# Mutating a nanobody against a RelE/ParE family toxin

The nanobody covered a mostly helical surface on its target, a bacterial type II toxin-antitoxin system toxin of the RelE/ParE family. The patch mixed hydrophobic side chains with a histidine, an arginine and a tyrosine, and was bordered by loops. All structures and effects below are model predictions, and none was tested experimentally.

Target sequence: MKPLRFVGSSLDDLRSMPATVRHALGIELMTVQYGGEPRDFKPMKAVGADAYEIRYRDIHGAFRVIYVARLADAVYVLHAFQKKTQKTPKSDIDLAARRYKSIGE

Starting nanobody: QVQLQESGGGLVQSGGSLRLSCAASRNISSILVVGWYRQAPGNQRELVASIFQTFLTVYVDSVKGRFTISRDIAENTVYLQMNSLNPEDTAVYYCKGYSIRGGRLQSYWGKGTQVTVSS

Modelled complex:
């Protein structure tokens, strides 16, 4: 099992989500820690190589977690946010991309 | 095979307290997440609280500040301390455990324990 490492404010952002959302996304992240795949995820090439986005939706709306799991030392959680439009906002992509570059330093 | 057993339910007056236990069989070395759910008659099961091994403890708003979830790793048991109970907390309480086997998420329900809060 790989540990989770939360980059920047990503843990606080996750903790600010509704309770059922935090529970569901927590289970998805735990699955990734054990080498499994989330139920619903997609590549995030604009963030970086091997970056992915967990996708979750319930009565509170659509929520996203951008992460990197290929690194041997940890699963890196780059950004957690609520998606308020059909497309992931550029600001969220850019924030995750900056954080992606920071894990290489 | 995972087995979960709830205990500690009962009848209590409004304002009272109860402590529920969710014990796992010794054949499981790692239940990674335990959630407590409740179901009142005619309703769906709903999340109450959950505890992860490392980074997350979750309470729904209706129980926040009144309920506390905790884990005793040595006993492989999860507790739900319920304080300031009111009649709206009356339900069957179930624990649900989550584990990963071969990279796959698996989950297991307990049989439930009745909590009844009288006015």
């Amino acid at each position: 099992m790989k540990p989770l490492r939360f980059v920047g404010s990503s843990l606080d952002d996750l903790r600010s989500m509704p309770a059922t959302v935090r529970h569901a996304l927590g289970i998805e992240l735990m699955t990734v820690q054990y080498g499994g795949e989330p139920r619903d995820f997609k590549p995030m090439k604009a963030v970086g190589a091997d970056a992915y986005e967990i996708r979750y939706r319930d009565i509170h709306g659509a929520f996203r977690v951008i992460y990197v799991a290929r690194l041997a030392d940890a699963v890196y959680v780059l950004h957690a946010f609520q998606k308020k439009t059909q497309k992931t906002p550029k600001s969220d992509i850019d924030l995750a991309a900056r954080r992606y570059k920071s894990i290489g330093e | 095979q995972v087995q979960l057993q709830e205990s500690g339910g009962g009848l209590v007056q409004s304002g009272g307290s109860l402590r529920l236990s969710c014990a796992a069989s010794r054949n499981i070395s790692s239940i990674l997440v335990v959630g407590w759910y409740r179901q009142a008659p005619g309703n769906q099961r709903e999340l109450v609280a959950s505890i992860f091994q490392t980074f997350l403890t979750v309470y729904v708003d209706s129980v926040k500040g009144r309920f506390t979830i905790s884990r005793d790793i040595a006993e492989n048991t999860v507790y739900l301390q319920m304080n300031s109970l009111n009649p709206e907390d009356t339900a069957v309480y179930y624990c649900k455990g989550y584990s990963i086997r071969g990279g796959r998420l698996q989950s297991y329900w307990g049989k439930g324990t009745q909590v009844t809060v009288s006015s």

Numbering is sequential along each chain rather than by an antibody scheme. Residues belong to the binder unless marked as the target's. Each mutant was built on and compared with the incumbent, the best design so far.

## Mutant 1

Isoleucine went in place of Val58 (CDR2), which lay against target Ala19, Arg22 and His23, and aspartate in place of Tyr98 (CDR3), which met target Ile27 and Met30. In our computational screen, the pair was predicted to leave binding about unchanged. Ile58 kept valine's partners, while Asp98 only grazed target Ile27. The pose shifted, and a new hydrogen bond from Gln53 to target Tyr34 may have offset lost packing.

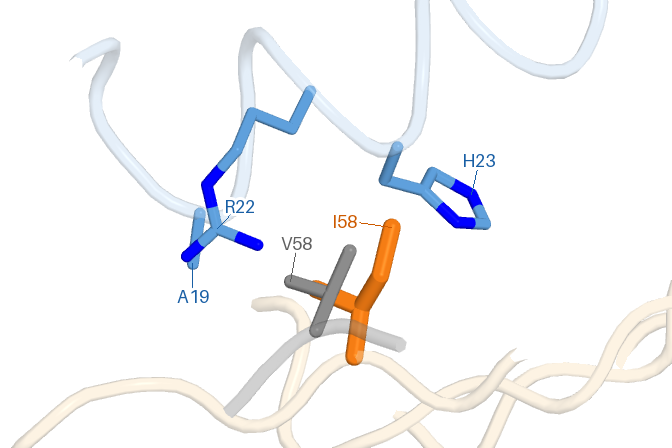
Isoleucine in place of Val58 beside target Ala19, Arg22 and His23, with the old side chain gray, the new one orange and target residues blue. Each close-up shows one of several predicted models, with close polar atoms joined by dashes; the text goes by what most predictions agree on, which may be fewer bonds.

## Mutant 2

This mutant had tryptophan in place of Tyr98 and leucine in place of Ile100, a CDR3 residue touching target Thr31 and Tyr34. Introducing them gave no real shift in predicted binding. Trp98 covered target His23 and Ile27, and Leu100 kept only target Tyr34, suggesting an even trade.

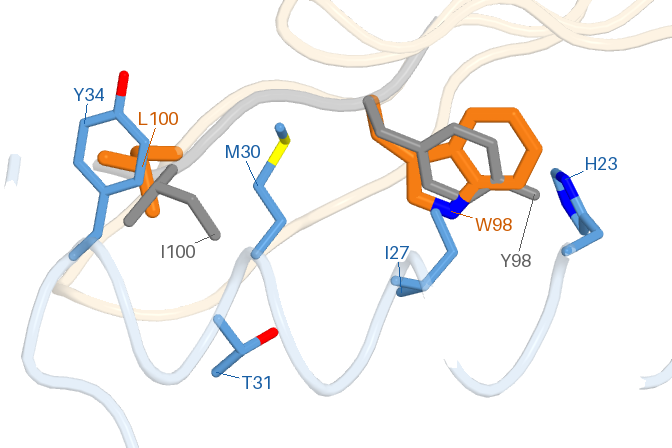
Tryptophan in place of Tyr98 and leucine in place of Ile100, with target His23, Ile27, Met30, Thr31 and Tyr34.

## Mutant 3

Phenylalanine went in place of Ser50 (CDR2), which hydrogen-bonded to target His23, and leucine in place of Gly103 (CDR3), which skimmed target Gly36. The prediction read: probably a neutral change. In a shifted pose, Phe50 lay on target His23, Gly26 and Ile27, and Leu103 made a backbone hydrogen bond with target Glu37. These gains perhaps balanced the hydrogen bonds that Ser50 and framework Tyr37 lost with target His23.

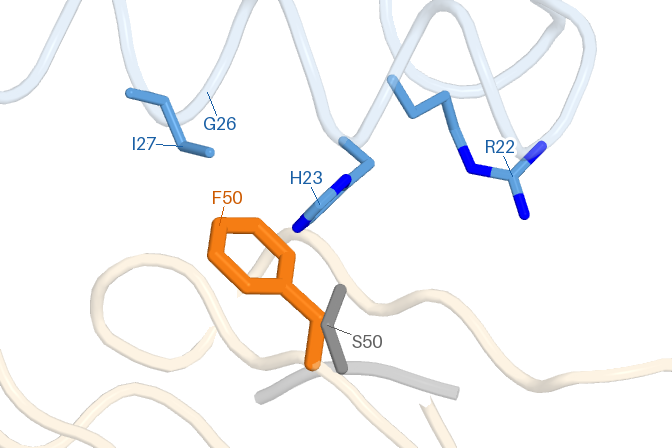
Phenylalanine in place of Ser50, with target Arg22, His23, Gly26 and Ile27.

## Mutant 4

Proline went in place of Phe55 (CDR2), which rested on target Leu4 and Phe6, and valine in place of Leu105 (CDR3), which brushed target Ile27, Met30 and Thr31. The variant was predicted to bind about as strongly. Pro55 gave up the ring's contacts and Val105 settled on target Ile27, so Phe55 appeared dispensable.

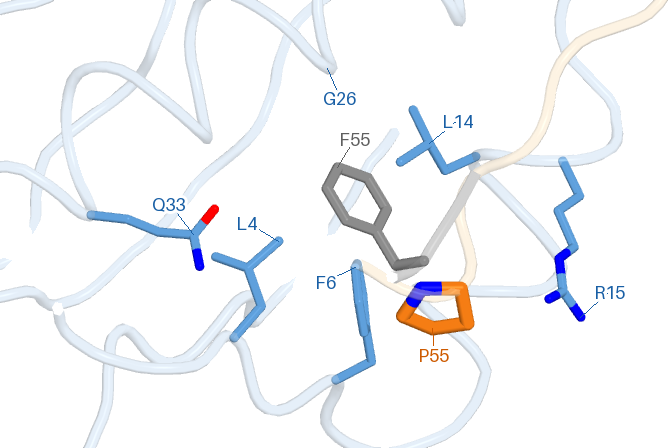
Proline in place of Phe55, with target Leu4, Phe6 and Arg15.

## Mutant 5

Tyrosine went in place of Phe52 (CDR2), whose ring covered target His23, Gly26 and Ile27, with aspartate in place of Tyr98. Carrying both, the binder was expected to attach far less firmly. No reliable pose emerged. Since Asp98 had been tolerated in mutant 1, suspicion fell on the added hydroxyl, which may be hard to bury against the helix.

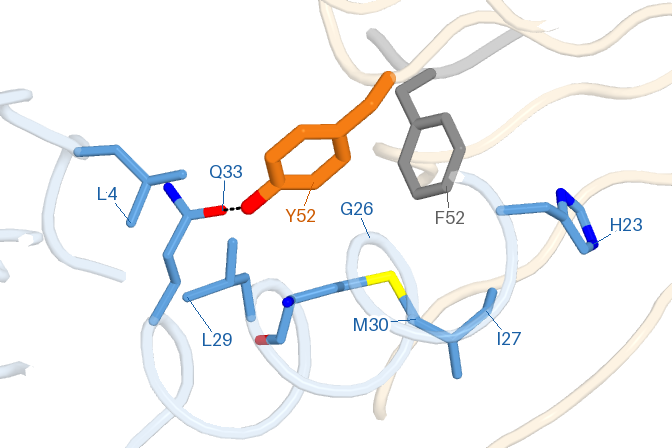
Tyrosine in place of Phe52, with target His23, Gly26, Ile27 and Met30.

## Mutant 6

Leucine in place of Phe52 and asparagine in place of Tyr98 removed both rings adjoining target Ile27. The pair was evaluated computationally, and the call was strongly unfavorable. Leu52 no longer reached target His23, and Asn98 touched only target Met30. The smaller side chains probably left the helix poorly covered.

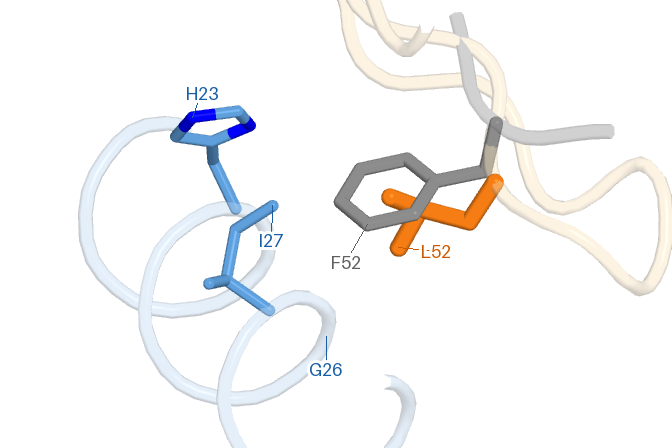
Leucine in place of Phe52, with target His23, Gly26 and Ile27.

## Mutant 7

Isoleucine went in place of both Phe52, over the target helix, and the loosely engaged Leu105. Our screen predicted weaker binding. Ile52 lost target Ile27, while Ile105 stayed marginal. A branched chain may fit poorly over target Gly26, where the missing side chain leaves room for a flat ring.

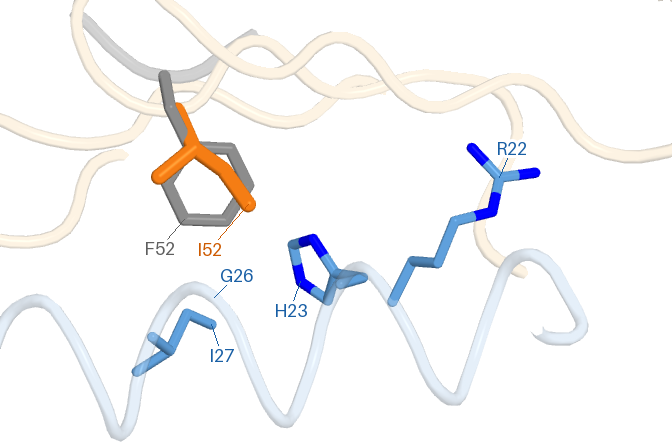
Isoleucine in place of Phe52, with target Arg22, His23, Gly26 and Ile27.

## Mutant 8

Methionine went in place of Phe55, beside target Leu4 and Phe6, and proline in place of Tyr98, beside target Ile27 and Met30. Introducing them brought a steep decline in predicted binding. The complex could not be modelled confidently. Proline lacks a backbone NH and may have distorted the base of CDR3, though it was not tested alone.

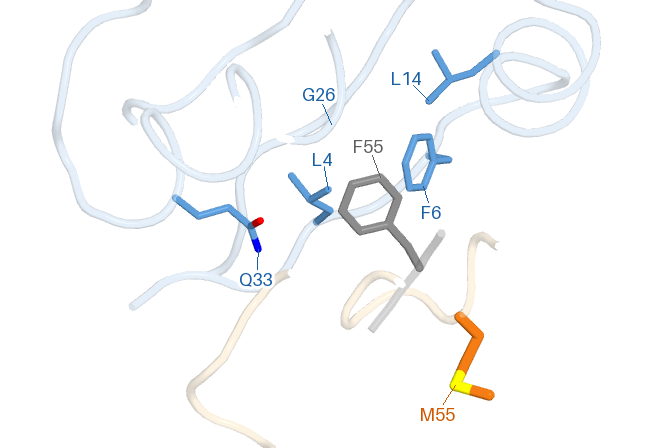
Methionine in place of Phe55, with target Leu4, Phe6 and Gly26.

## Mutant 9

Valine went in place of Gln53 (CDR2), which had no stable partner, and isoleucine in place of Val58, over target Ala19, Arg22 and His23. The prediction read: probably a better binder. Ile58 kept those contacts, and the pose shifted. Val53 and Phe52 gained target Met30, Val33 gained target Ile27, and Leu105 reached target Arg39. Phe55 left the interface, and Phe52 left target His23. Fuller hydrophobic cover of the helix probably helped. Both mutations were carried forward in the new incumbent.

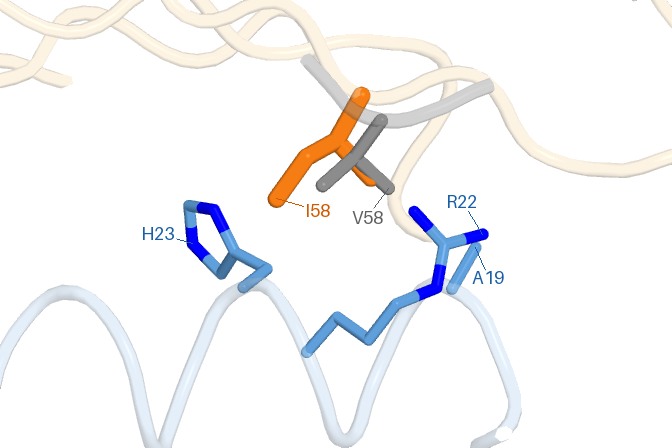
Isoleucine in place of Val58, with target Ala19, Arg22 and His23.

## Mutant 10

Serine went in place of Ile58, beside target Ala19, Arg22 and His23, and tyrosine in place of Ile100, beside target Thr31 and Tyr34. The variant was predicted to bind far less strongly. Ser58 hydrogen-bonded to target Arg22 but lost target His23, and Tyr100 lost target Thr31. The pose moved, undoing the packing of Val33 and Val53, which one polar bond apparently could not replace.

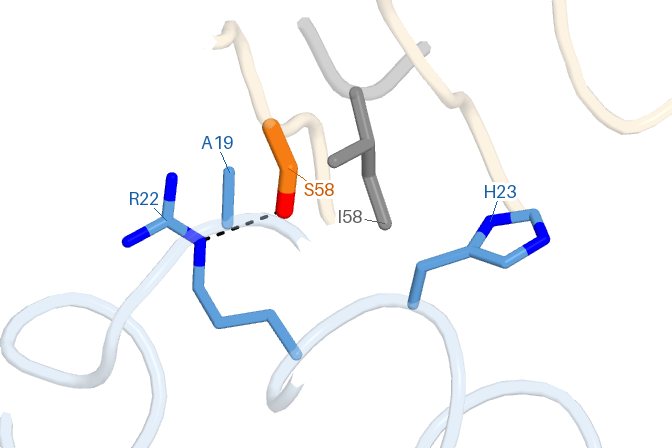
Serine in place of Ile58, with target Ala19, Arg22 and His23.

## Mutant 11

Histidine went in place of Leu32 (CDR1), which touched target Met30 and Tyr34, and arginine in place of Tyr98, now touching only target Ile27. With both, the binder was expected to attach about as firmly. His32 kept target Tyr34, while Ile100 picked up target Met30. Arg98 still met target Ile27, plausibly through its aliphatic stem.

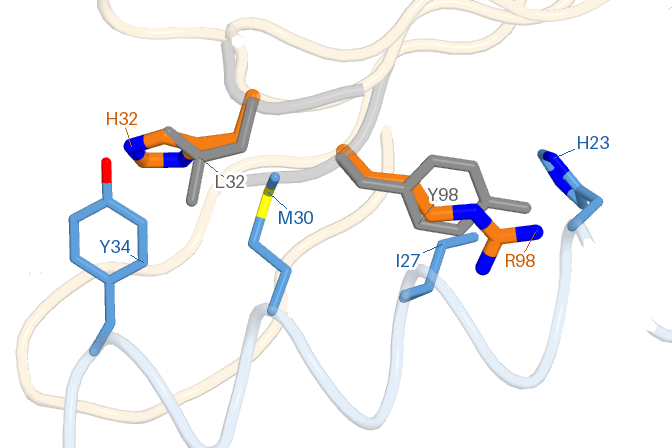
Histidine in place of Leu32 and arginine in place of Tyr98, with target His23, Ile27, Met30 and Tyr34.

## Mutant 12

Isoleucine went in place of Leu32, by target Met30 and Tyr34, and arginine in place of Ser50, a hydrogen-bond partner of target His23. The computed call was strongly unfavorable. Without a trustworthy pose, contacts offered no explanation, although a long, charged side chain may be unwelcome beside the histidine.

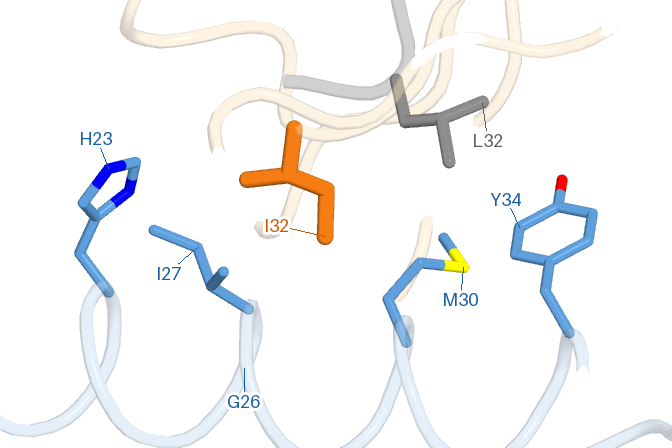
Isoleucine in place of Leu32, with target Ile27, Met30 and Tyr34.

## Mutant 13

Phenylalanine in place of Leu32 and threonine in place of Val53 changed two neighbors of target Met30. Our screen predicted weaker binding. Phe32 added target Ile27, but Thr53 scarcely reached the methionine. Swapping a methyl for a hydroxyl may have cost useful packing, or the new ring may have crowded the site.

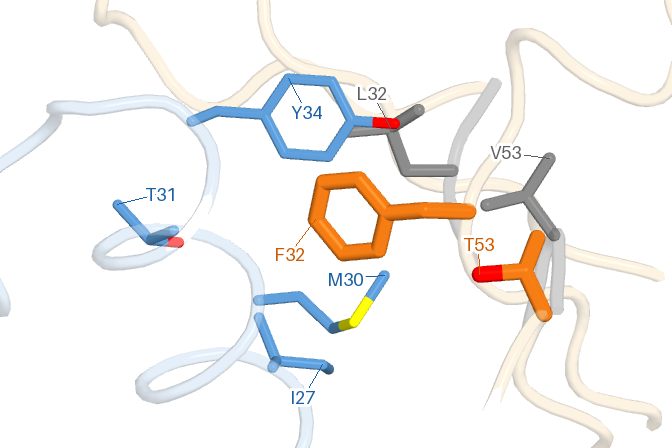
Phenylalanine in place of Leu32 and threonine in place of Val53, with target Ile27, Met30, Thr31 and Tyr34.

## Mutant 14

Alanine went in place of Val33 (CDR1) and proline in place of Tyr98, both of which had touched target Ile27. Introducing them lowered predicted binding. Both new residues met target Met30 instead, in a shifted pose that cost Val53, Ile100 and Leu105 contacts. Uncovering target Ile27 was a likely contributor.

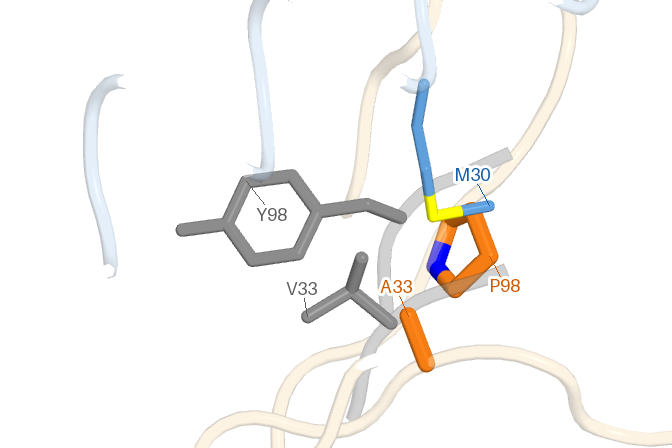
Alanine in place of Val33 and proline in place of Tyr98 near target Met30, with the old binder laid onto the new pose.

## Mutant 15

Leucine went in place of Tyr98, on target Ile27, and serine in place of Gly103, at the fringe of target Gly36 and Glu37. The prediction read: probably a worse binder. Leu98 retained its partner, and Ser103 hydrogen-bonded to the backbone of target Tyr34. However, Val33, Ser50 and Val53 lost packing, suggesting a looser fit along the helix.

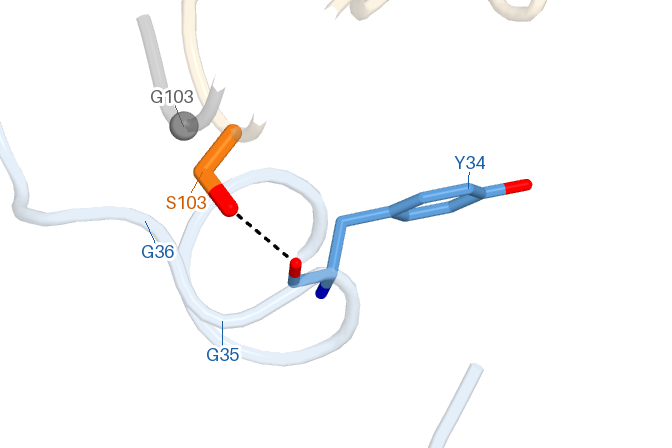
Serine in place of Gly103, with target Tyr34, Gly35 and Gly36.

## Mutant 16

Asparagine went in place of Ser50, at target His23, and serine in place of Tyr98, at target Ile27. The variant was predicted to bind far less strongly. No dependable pose was found, so the cause remained uncertain, though both mutations disturbed contacts at the middle of the patch.

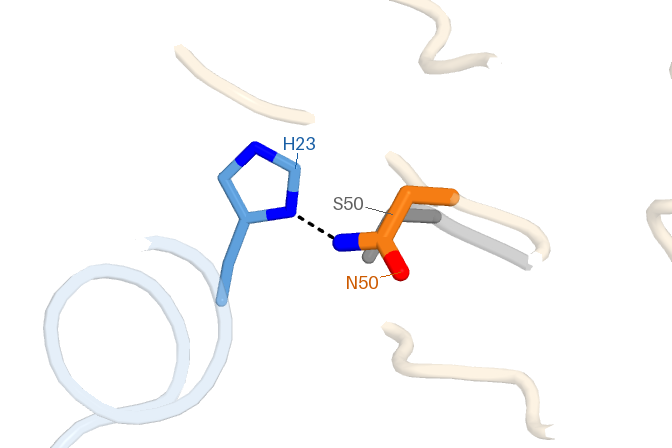
Asparagine in place of Ser50, with target His23.

## Mutant 17

Asparagine went in place of Leu32, against target Met30 and Tyr34, and glycine in place of Phe55, now without a stable partner. Carrying both, the binder was expected to attach more firmly. Asn32 kept target Met30 and hydrogen-bonded to target Tyr34. Tyr98 gained a hydrogen bond and packing with target His23, and Ile100 gained target Met30. Gly55 stayed out of contact but may have eased the CDR2 turn; the two effects could not be separated. This mutant became the incumbent.

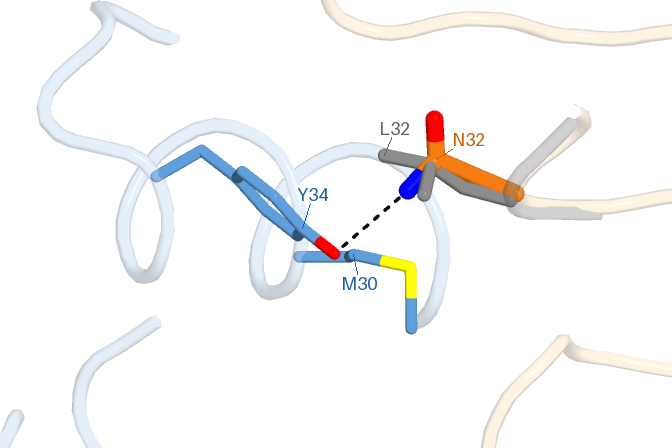
Asparagine in place of Leu32, with target Met30 and Tyr34.

## Mutant 18

Leucine went in place of Ile58, over target Ala19, Arg22 and His23, and tyrosine in place of Leu105, against target Ile27 and Arg39. The computed call was neutral. Tyr105 hydrogen-bonded to target Glu28 and Arg39, while Leu58 lost target Ala19. The changes may have cancelled, or the new bonds may have gained little over bonds to water.

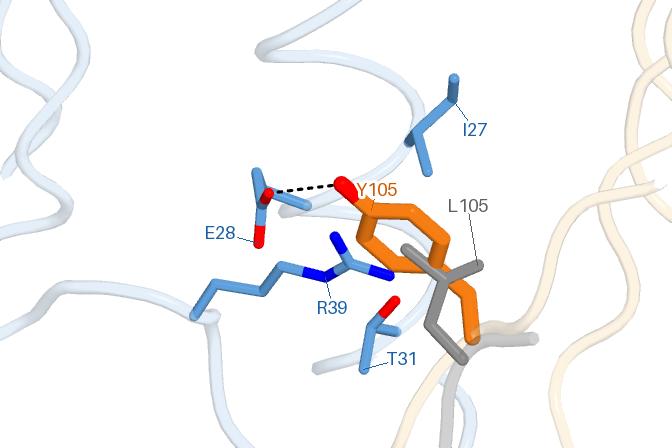
Tyrosine in place of Leu105, with target Ile27, Glu28, Thr31 and Arg39.

## Mutant 19

Leucine went in place of Phe52, now on target Gly26, Ile27 and Met30, with tyrosine in place of Leu105, beside target Ile27 and Arg39. Our screen predicted weaker binding. Tyr105 repeated its hydrogen bonds, but Leu52 held only target Met30, again implicating loss of the ring.

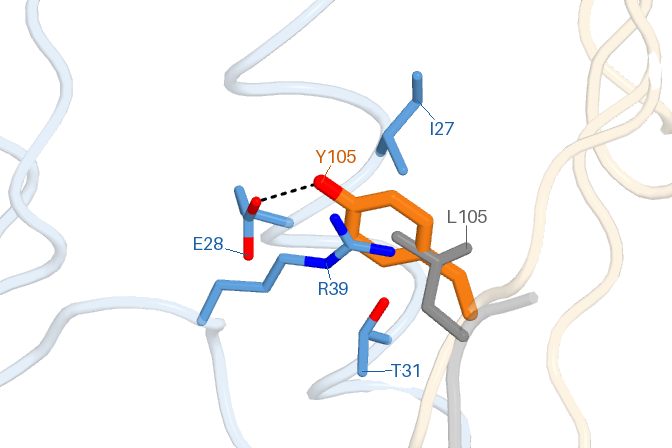
Tyrosine in place of Leu105, with target Ile27, Glu28, Thr31 and Arg39.

## The resulting design

Mutant 17 was the best overall, with a confidently modelled interface and far better predicted binding than the start. It carried asparagine in place of Leu32, valine in place of Gln53, glycine in place of Phe55 and isoleucine in place of Val58.

Final nanobody: QVQLQESGGGLVQSGGSLRLSCAASRNISSINVVGWYRQAPGNQRELVASIFVTGLTIYVDSVKGRFTISRDIAENTVYLQMNSLNPEDTAVYYCKGYSIRGGRLQSYWGKGTQVTVSS

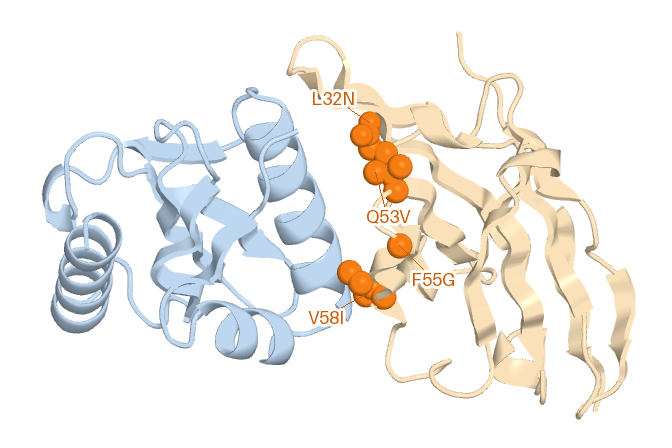
The whole final complex, with the target pale blue, the binder pale orange and side chains that differ from the start as orange spheres.

## What this target wants

The predictions favored hydrophobic cover over target Gly26, Ile27 and Met30, supplied by Phe52, Val33 and Val53. Ile58 and Ile100 provided aliphatic packing toward either end of the helix, and Leu105 reached target Arg39. Polar partners suited particular spots: Tyr37, Ser50 and Tyr98 around target His23, with framework Leu47 packed alongside, and Asn32 at target Tyr34. Position 55 needed no target contact.

The predictions argued most consistently against replacing Phe52. Proline at 98, arginine or asparagine at 50, and small polar residues at 53 or 58 also appeared only in poorer mutants, although paired mutations left individual blame uncertain. Extra hydrogen bonds at the edges did not make up for lost packing on the helix.